# Side-chain changes in a nanobody directed at a bacterial cupin

The starting design is a 114-residue nanobody modelled against a cupin domain-containing protein from a Gammaproteobacteria bacterium.

Target sequence: MHRNELGGVPLVLDPELLAGRGLEDAPAQVGREVGNPRRIVVAPEANPKTSMLFYGDVIVVVYESPPGTFELEDTLFDEYVHVLAGKLILTDRQGNVREVDTGDHVLVPKGFCGTWKMEGEVYRELVVAEKKTLMEDARAA

Starting nanobody sequence: QVQLVESGGGLVQVGGSLRLSCVVSGSVRNVLSMGWYRQAPGKRREMVADILIFGLTVYAGSVKGRFTISRDNAKKTSYLQMNNVKPEDTGVYYCRLLSSDTYWGQGTQVTVSS

The two are predicted to dock like this:
């Protein structure tokens, strides 16, 4: 939902979407896109499913994927993640490991380099990230 | 150096279709978004369609269901498929790429005639 569609009314996030019902198929987001920093280490069996719950100065997304592992290099923004199903295992280049279980939260800071491992029957997360420059540039032009 | 070159603009009849292309030259890392914006005479430039992180697509309400954004990474090209065009779609269409910096094309004119 775009901010403009709300007219200032608070948005309650749809619990069906958070539970993984009604998500849309998304294209693969690794190795094929211009400037995509992700590299496949273990390919998920299928493409992810997503829903964008809010689009404004932040982006709020539900992302769901089968298990898999990517390598990330120099991410461009801070990313808040709430693990809704499965487990996320983050390993930095120094070998430090952070495990984030269902119900837990992690902030992945701008500039992260390391592996992003998704485990479980499915992996689902709620993501919040800043979109600050996209809207401002459009208005200034 | 990074350059964006739009093509495919022109004259199109109401209800018709047009496909815009934007070719990216140069080297770009860590793309946050790639999209299309438009500016009608006397109006501000507005977002038309954008491809964001995770491959999410966003459309202006006025074009939702009629326009489709896509990209071909091998060709470094973004496309805007415009279907069922209306007079209010008339304007200059700009390609935009956002990474650590913001890049704009020079624009391509779309004119919808009755």

Numbering is sequential along each chain and follows no antibody scheme. All structures and outcomes are computed predictions, and real binding may differ.

The nanobody's CDR2 lies against the target's strands, with Leu52, Phe54, Leu56 and Val58 covering a surface that includes target Met52, Tyr55, Val61, Tyr63 and Val127. CDR1 touches the target loops around Val34 and Leu76, while Leu98 of CDR3 meets target Leu134. This design is the first lead, and each subsequent design is built from the current lead and compared with it.

## 1. Design G55Y/R96S

With G55Y/R96S included, the binder is predicted to track the current lead closely. In CDR2, Tyr55 rests against target Pro27, which glycine only grazed, while CDR3 position 96 gives up its faint contact with target Thr133 and Leu134. The pose shifts, gaining some contacts and losing another, perhaps an even exchange. Neither change is kept.

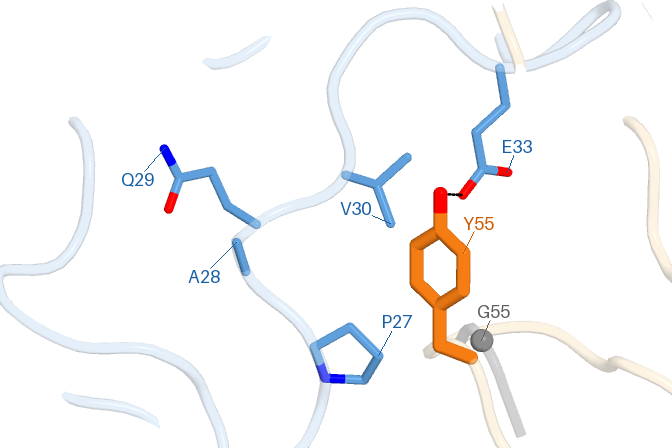
G55Y near target Pro27, Gln29 and Glu33, with the old side chain gray, the new one orange and target residues blue. Each close-up shows one of several predicted models, with close polar atoms joined by dashes; the text counts only contacts that most of the models share.

## 2. Design F54G/Y59V

Comparing F54G/Y59V with the current lead gives a large predicted advantage to the lead, and the variant has no reliable pose. Binder Phe54 lay against target Arg38, Tyr63 and Val127, whereas binder Tyr59 had no consistent contact. Removing the buried ring is the more obvious cost, although the pair cannot be separated. Both are discarded.

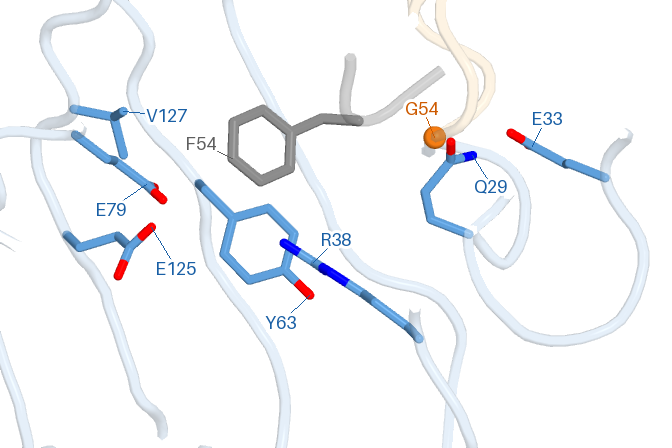
F54G, laid onto the earlier pose, among target Arg38, Tyr63 and Val127.

## 3. Design F54R

In the F54R variant, the binder's modelled hold on the target is stronger. Arginine preserves the packing against target Tyr63 and Val127 and adds salt bridges to target Glu79 and Glu125. The site appears to suit a long aliphatic stem ending in a positive charge, which phenylalanine cannot supply. This design becomes the lead.

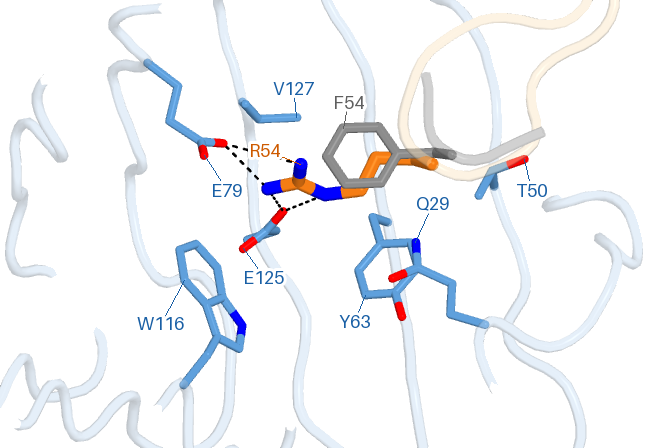
F54R among target Tyr63, Glu79, Glu125 and Val127.

## 4. Design S99G

With S99G, the bond with the target is expected to be about as strong as in the current lead. Serine and glycine at this CDR3 position both merely brush target Leu76, so the hydroxyl seems dispensable. A salt bridge appears between binder Arg29 and target Glu73 without evident benefit, and the lead stands.

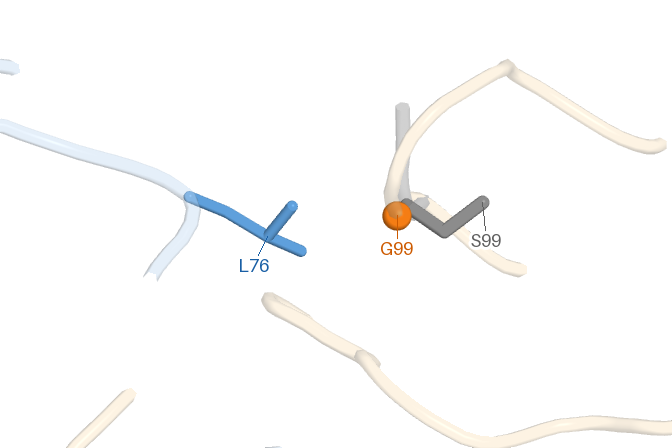
S99G beside target Leu76.

## 5. Design V28L/R54N

If V28L/R54N is made, predicted binding is much poorer, with no dependable pose. Val28 of CDR1 formed backbone hydrogen bonds with target Gly35 and Asn36, which leucine could in principle retain. Asparagine at binder position 54 is short and neutral, and cannot reproduce the salt bridges. That is a plausible cause, though not an isolated one, and both changes are dropped.

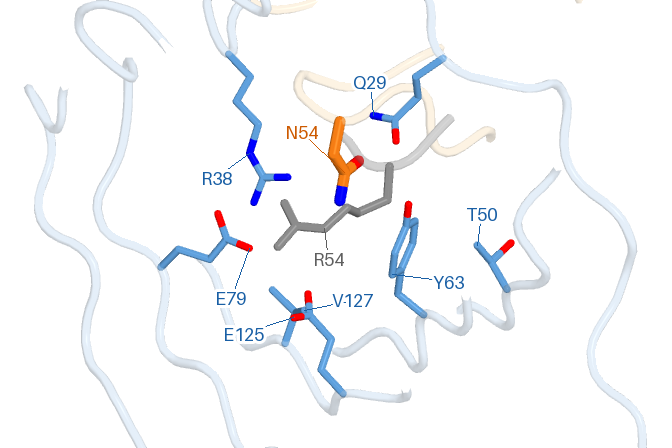
R54N near target Tyr63, Glu79 and Glu125.

## 6. Design L52A

As long as L52A is included, the binder is expected to fall far short of the current lead, and no convincing pose emerges. Leu52 only lightly touches target Tyr55 and Ile59 in the lead, so its contacts do not explain a loss this large. It may help shape CDR2, and it is retained.

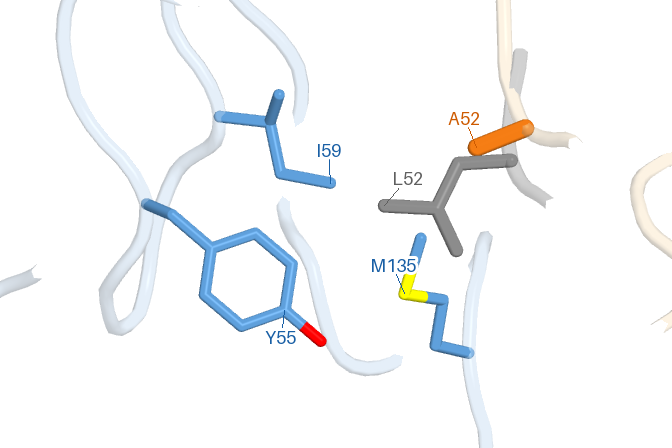
L52A near target Tyr55, Ile59 and Met135.

## 7. Design R29S/L98K

Between R29S/L98K and the current lead, the predicted advantage lies with the variant by a wide margin. In CDR1, Ser29 abandons arginine's salt bridge to target Asp74 and makes no lasting contact. In CDR3, position 98 moves from target Leu134 to Glu136. Lysine may suit this acidic stretch better than leucine, although no salt bridge is seen and neither change can be credited alone. Both enter the new lead.

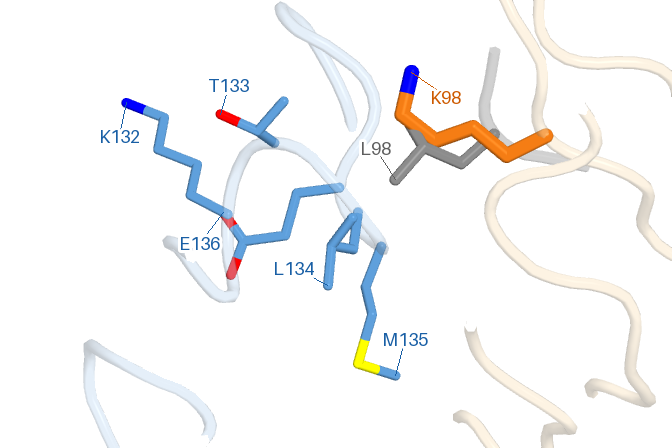
L98K alongside target Leu134, Met135 and Glu136.

## 8. Design R54I

In the R54I variant, the computed hold on the target is much weaker. Isoleucine contacts target Val61, forfeiting arginine's packing and its salt bridges to target Glu79 and Glu125. The pose shifts, and binder Asn30 and Ile53 also lose contacts. A short, branched side chain apparently reaches too little of this site, so Arg54 stays.

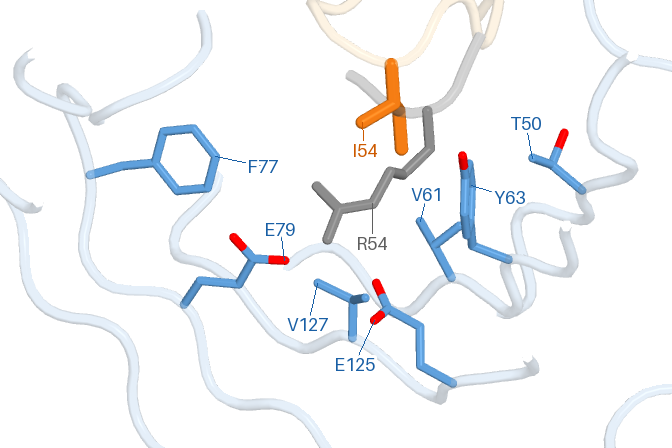
R54I among target Val61, Tyr63, Glu79 and Glu125.

## 9. Design L56P

With L56P, the modelled bond with the target is stronger than in the current lead. Proline touches the same target residues as leucine, namely Thr50, Met52 and Val61. The gains lie nearby, where binder Leu52 settles against target Ile59 and binder Arg54 against target Trp116. Because proline restricts the backbone, it may hold CDR2 in a better-fitting shape. The change is carried forward.

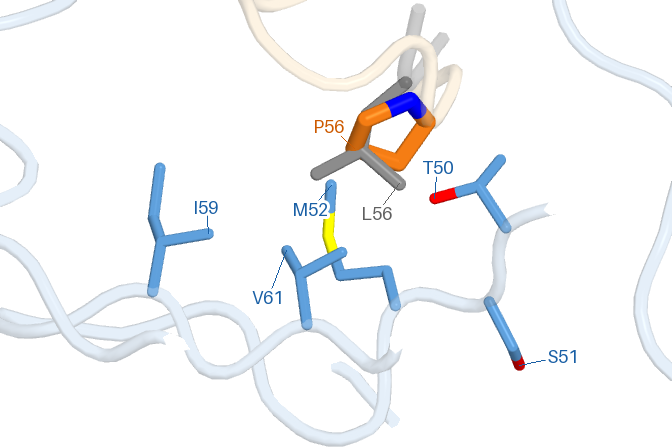
L56P against target Thr50, Met52 and Val61.

## 10. Design S100R

If S100R is made, binding is predicted to be comparable. Arginine maintains this CDR3 position's contact with target Leu76 and adds a salt bridge to target Asp74. An exposed ion pair may barely repay the cost of displacing water and ordering a long side chain. The lead keeps Ser100.

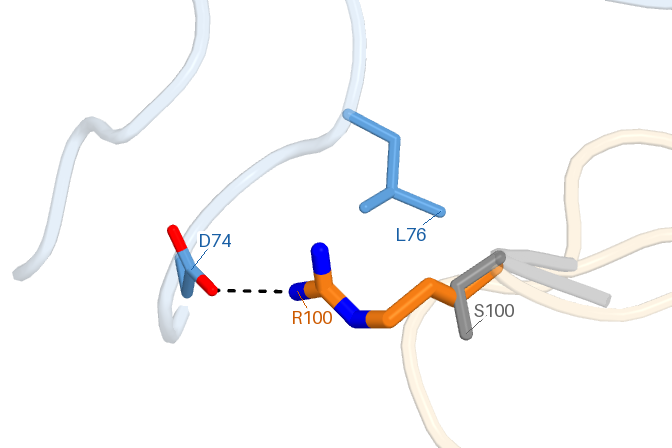
S100R beside target Asp74 and Leu76.

## 11. Design P56L/S99Y

With P56L/S99Y included, the binder is expected to underperform the current lead badly. The restored Leu56 contacts only target Met52, and Tyr99, like serine, just skims target Leu76. Binder Leu52, Arg54 and Ser100 each lose an interaction, while binder Thr102 gains one. Design 9 suggests that removing proline is costly, but tyrosine may add to the loss. Neither is adopted.

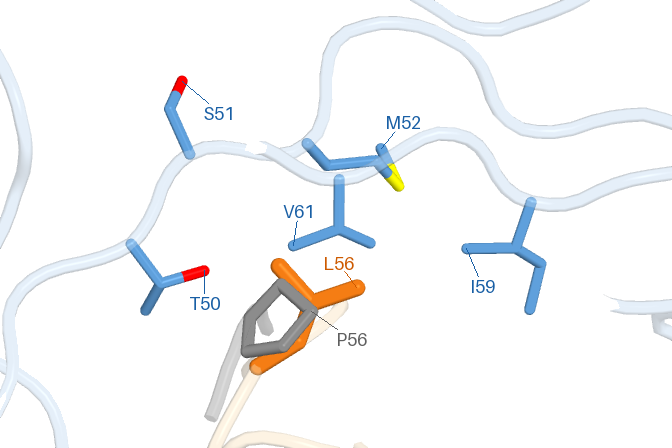
P56L near target Thr50, Met52 and Val61.

## 12. Design V31E/I51F

Setting V31E/I51F against the current lead gives the lead a large computed advantage. Val31 of CDR1 rested on target Val34, which glutamate hardly reaches, and Phe51 of CDR2 loses isoleucine's contact with target Pro27. A charge at a nonpolar contact and a bulkier ring could each be responsible, and both are set aside.

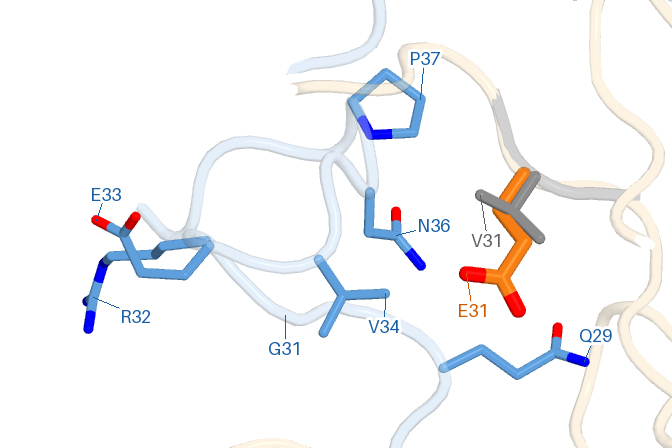
V31E near target Gln29, Val34 and Pro37.

## 13. Design L32N/P56K

In the L32N/P56K variant, the predicted hold on the target is far weaker, and the pose is uncertain. Binder Leu32 sat among target Leu76, Phe77 and Leu134, and binder Pro56 against target Met52 and Val61. Each change brings a polar group to a hydrophobic patch, so either could account for the loss. The lead is unchanged.

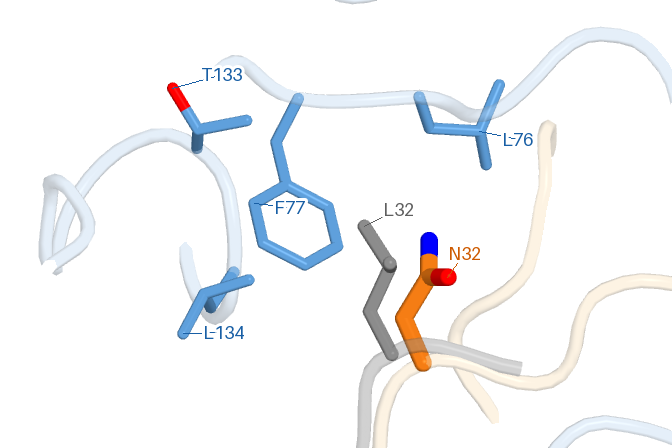
L32N, laid onto the earlier pose, among target Leu76, Phe77 and Leu134.

## 14. Design T57P

With T57P, the bond with the target is expected to be much weaker than in the current lead. Threonine scarcely touched target Met52, and proline instead meets target Pro27. Binder Pro56 moves from target Thr50 and Val61 to Ser51, and the backbone of binder Arg54 loses its hydrogen bond to target Thr50. Consecutive prolines probably distort CDR2, so Thr57 remains.

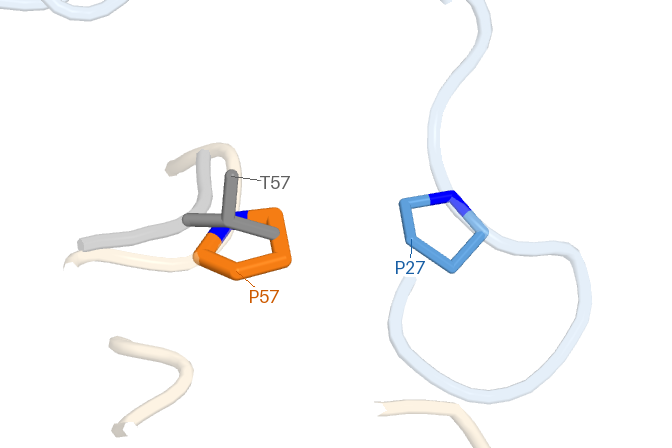
T57P beside target Pro27.

## 15. Design S27G/G55D

If S27G/G55D is made, binding is predicted to be far poorer, and no pose can be trusted. The original residues made only glancing contacts, binder Ser27 near target Gly35 and binder Gly55 near target Pro27 and Thr50. Tyrosine at position 55 was tolerated in design 1, so size alone is an unlikely explanation. Aspartate's charge or a looser CDR1 may matter, and both changes are rejected.

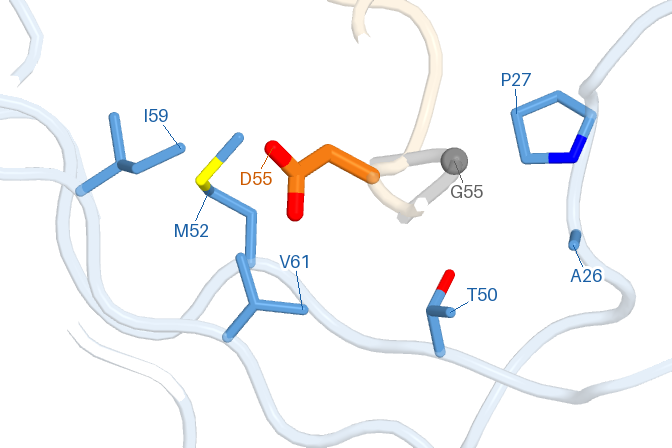
G55D near target Ala26, Pro27 and Thr50.

## 16. Design L32M/V58I

As long as L32M/V58I is included, the binder is predicted to trail the current lead by a long way, without a credible pose. Binder Leu32 fitted against target Leu76, Phe77 and Leu134, and binder Val58 against target Tyr55. Both replacements remain hydrophobic, which suggests that exact shape matters at one site or both. Neither is kept.

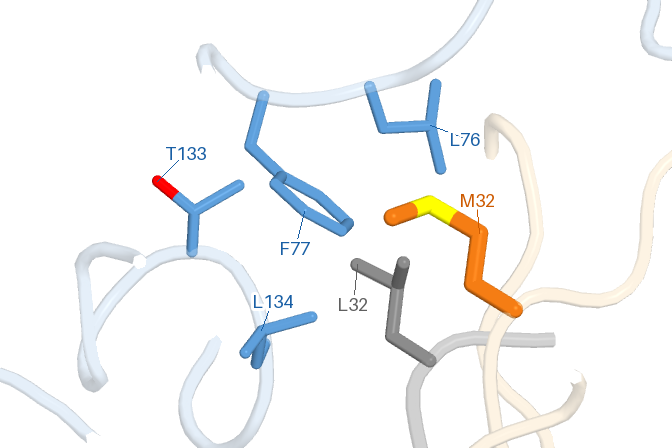
L32M among target Leu76, Phe77 and Leu134.

## 17. Design V58N

Between V58N and the current lead, the modelled advantage goes heavily to the lead. Asparagine still contacts target Tyr55, adds target Met52 and hydrogen-bonds to target His2. However, the pose shifts: binder Leu52 and Ile53 leave target Ile59 and Phe77, and binder Arg54 approaches the like-charged target Arg38. The local gains seem not to offset this displacement, and Val58 is retained.

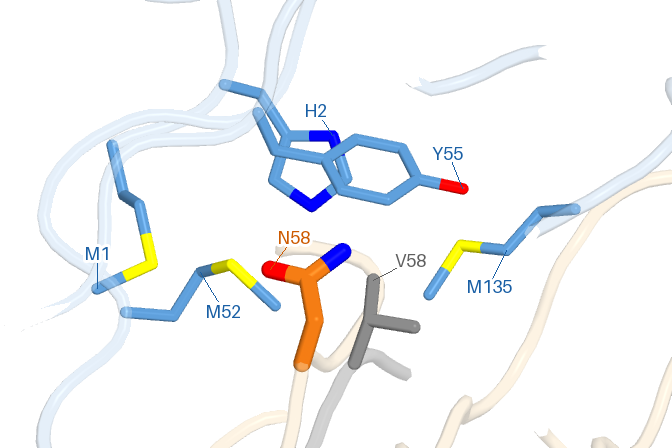
V58N near target His2, Met52 and Tyr55.

## 18. Design R54M

In the R54M variant, the binder's hold on the target is predicted to be weaker. Methionine lies against target Val61, Phe77, Val127 and Leu134 but cannot pair with target Glu79 and Glu125. The penalty is milder than isoleucine's in an earlier lead, consistent with a long, flexible chain replacing some of arginine's packing but not its charge. Arg54 stays.

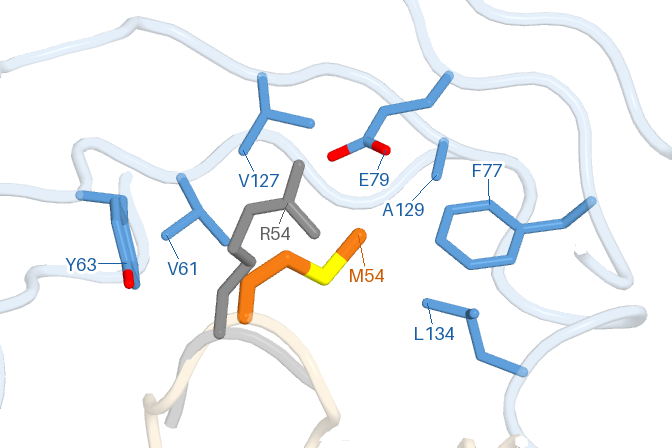
R54M among target Val61, Phe77, Glu79 and Val127.

## The resulting design and the target's preferences

The best design overall comes from design 9. It carries R29S/F54R/L56P/L98K, has a confidently modelled interface and is predicted to bind far better than the starting nanobody.

Final nanobody sequence: QVQLVESGGGLVQVGGSLRLSCVVSGSVSNVLSMGWYRQAPGKRREMVADILIRGPTVYAGSVKGRFTISRDNAKKTSYLQMNNVKPEDTGVYYCRLKSSDTYWGQGTQVTVSS

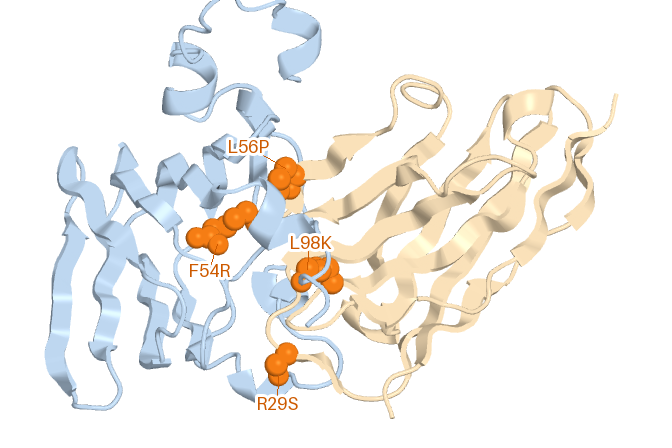
The final complex, with the target pale blue, the binder pale orange and side chains that differ from the start as orange spheres.

The predictions favor an interface centred on CDR2. Binder position 54 is best served by arginine, which packs against target Tyr63, Trp116 and Val127 and pairs with target Glu79 and Glu125, despite the nearby target Arg32. Phenylalanine and methionine are weaker options, and shorter residues fare poorly. The binder's neighbouring positions favor proline at 56, leucine at 52 and valine at 58, which together cover target Met52, Tyr55, Ile59 and Val61.

In CDR1, the predictions support keeping hydrophobic Val31 against target Val34 and Leu32 against target Leu76, Phe77 and Leu134, although both were changed only in pairs. Binder Ser29 and Lys98 are favored together, and binder Arg96 pairs with target Asp137 in the final model. Binder positions 99 and 100 accept glycine and arginine, respectively, without gain.

The computed results argue against shortening binder Leu52, placing proline at 57 or introducing polar groups at the hydrophobic contacts. An added salt bridge or hydrogen bond is no assurance of better predicted binding, particularly when it unsettles the fit of CDR2.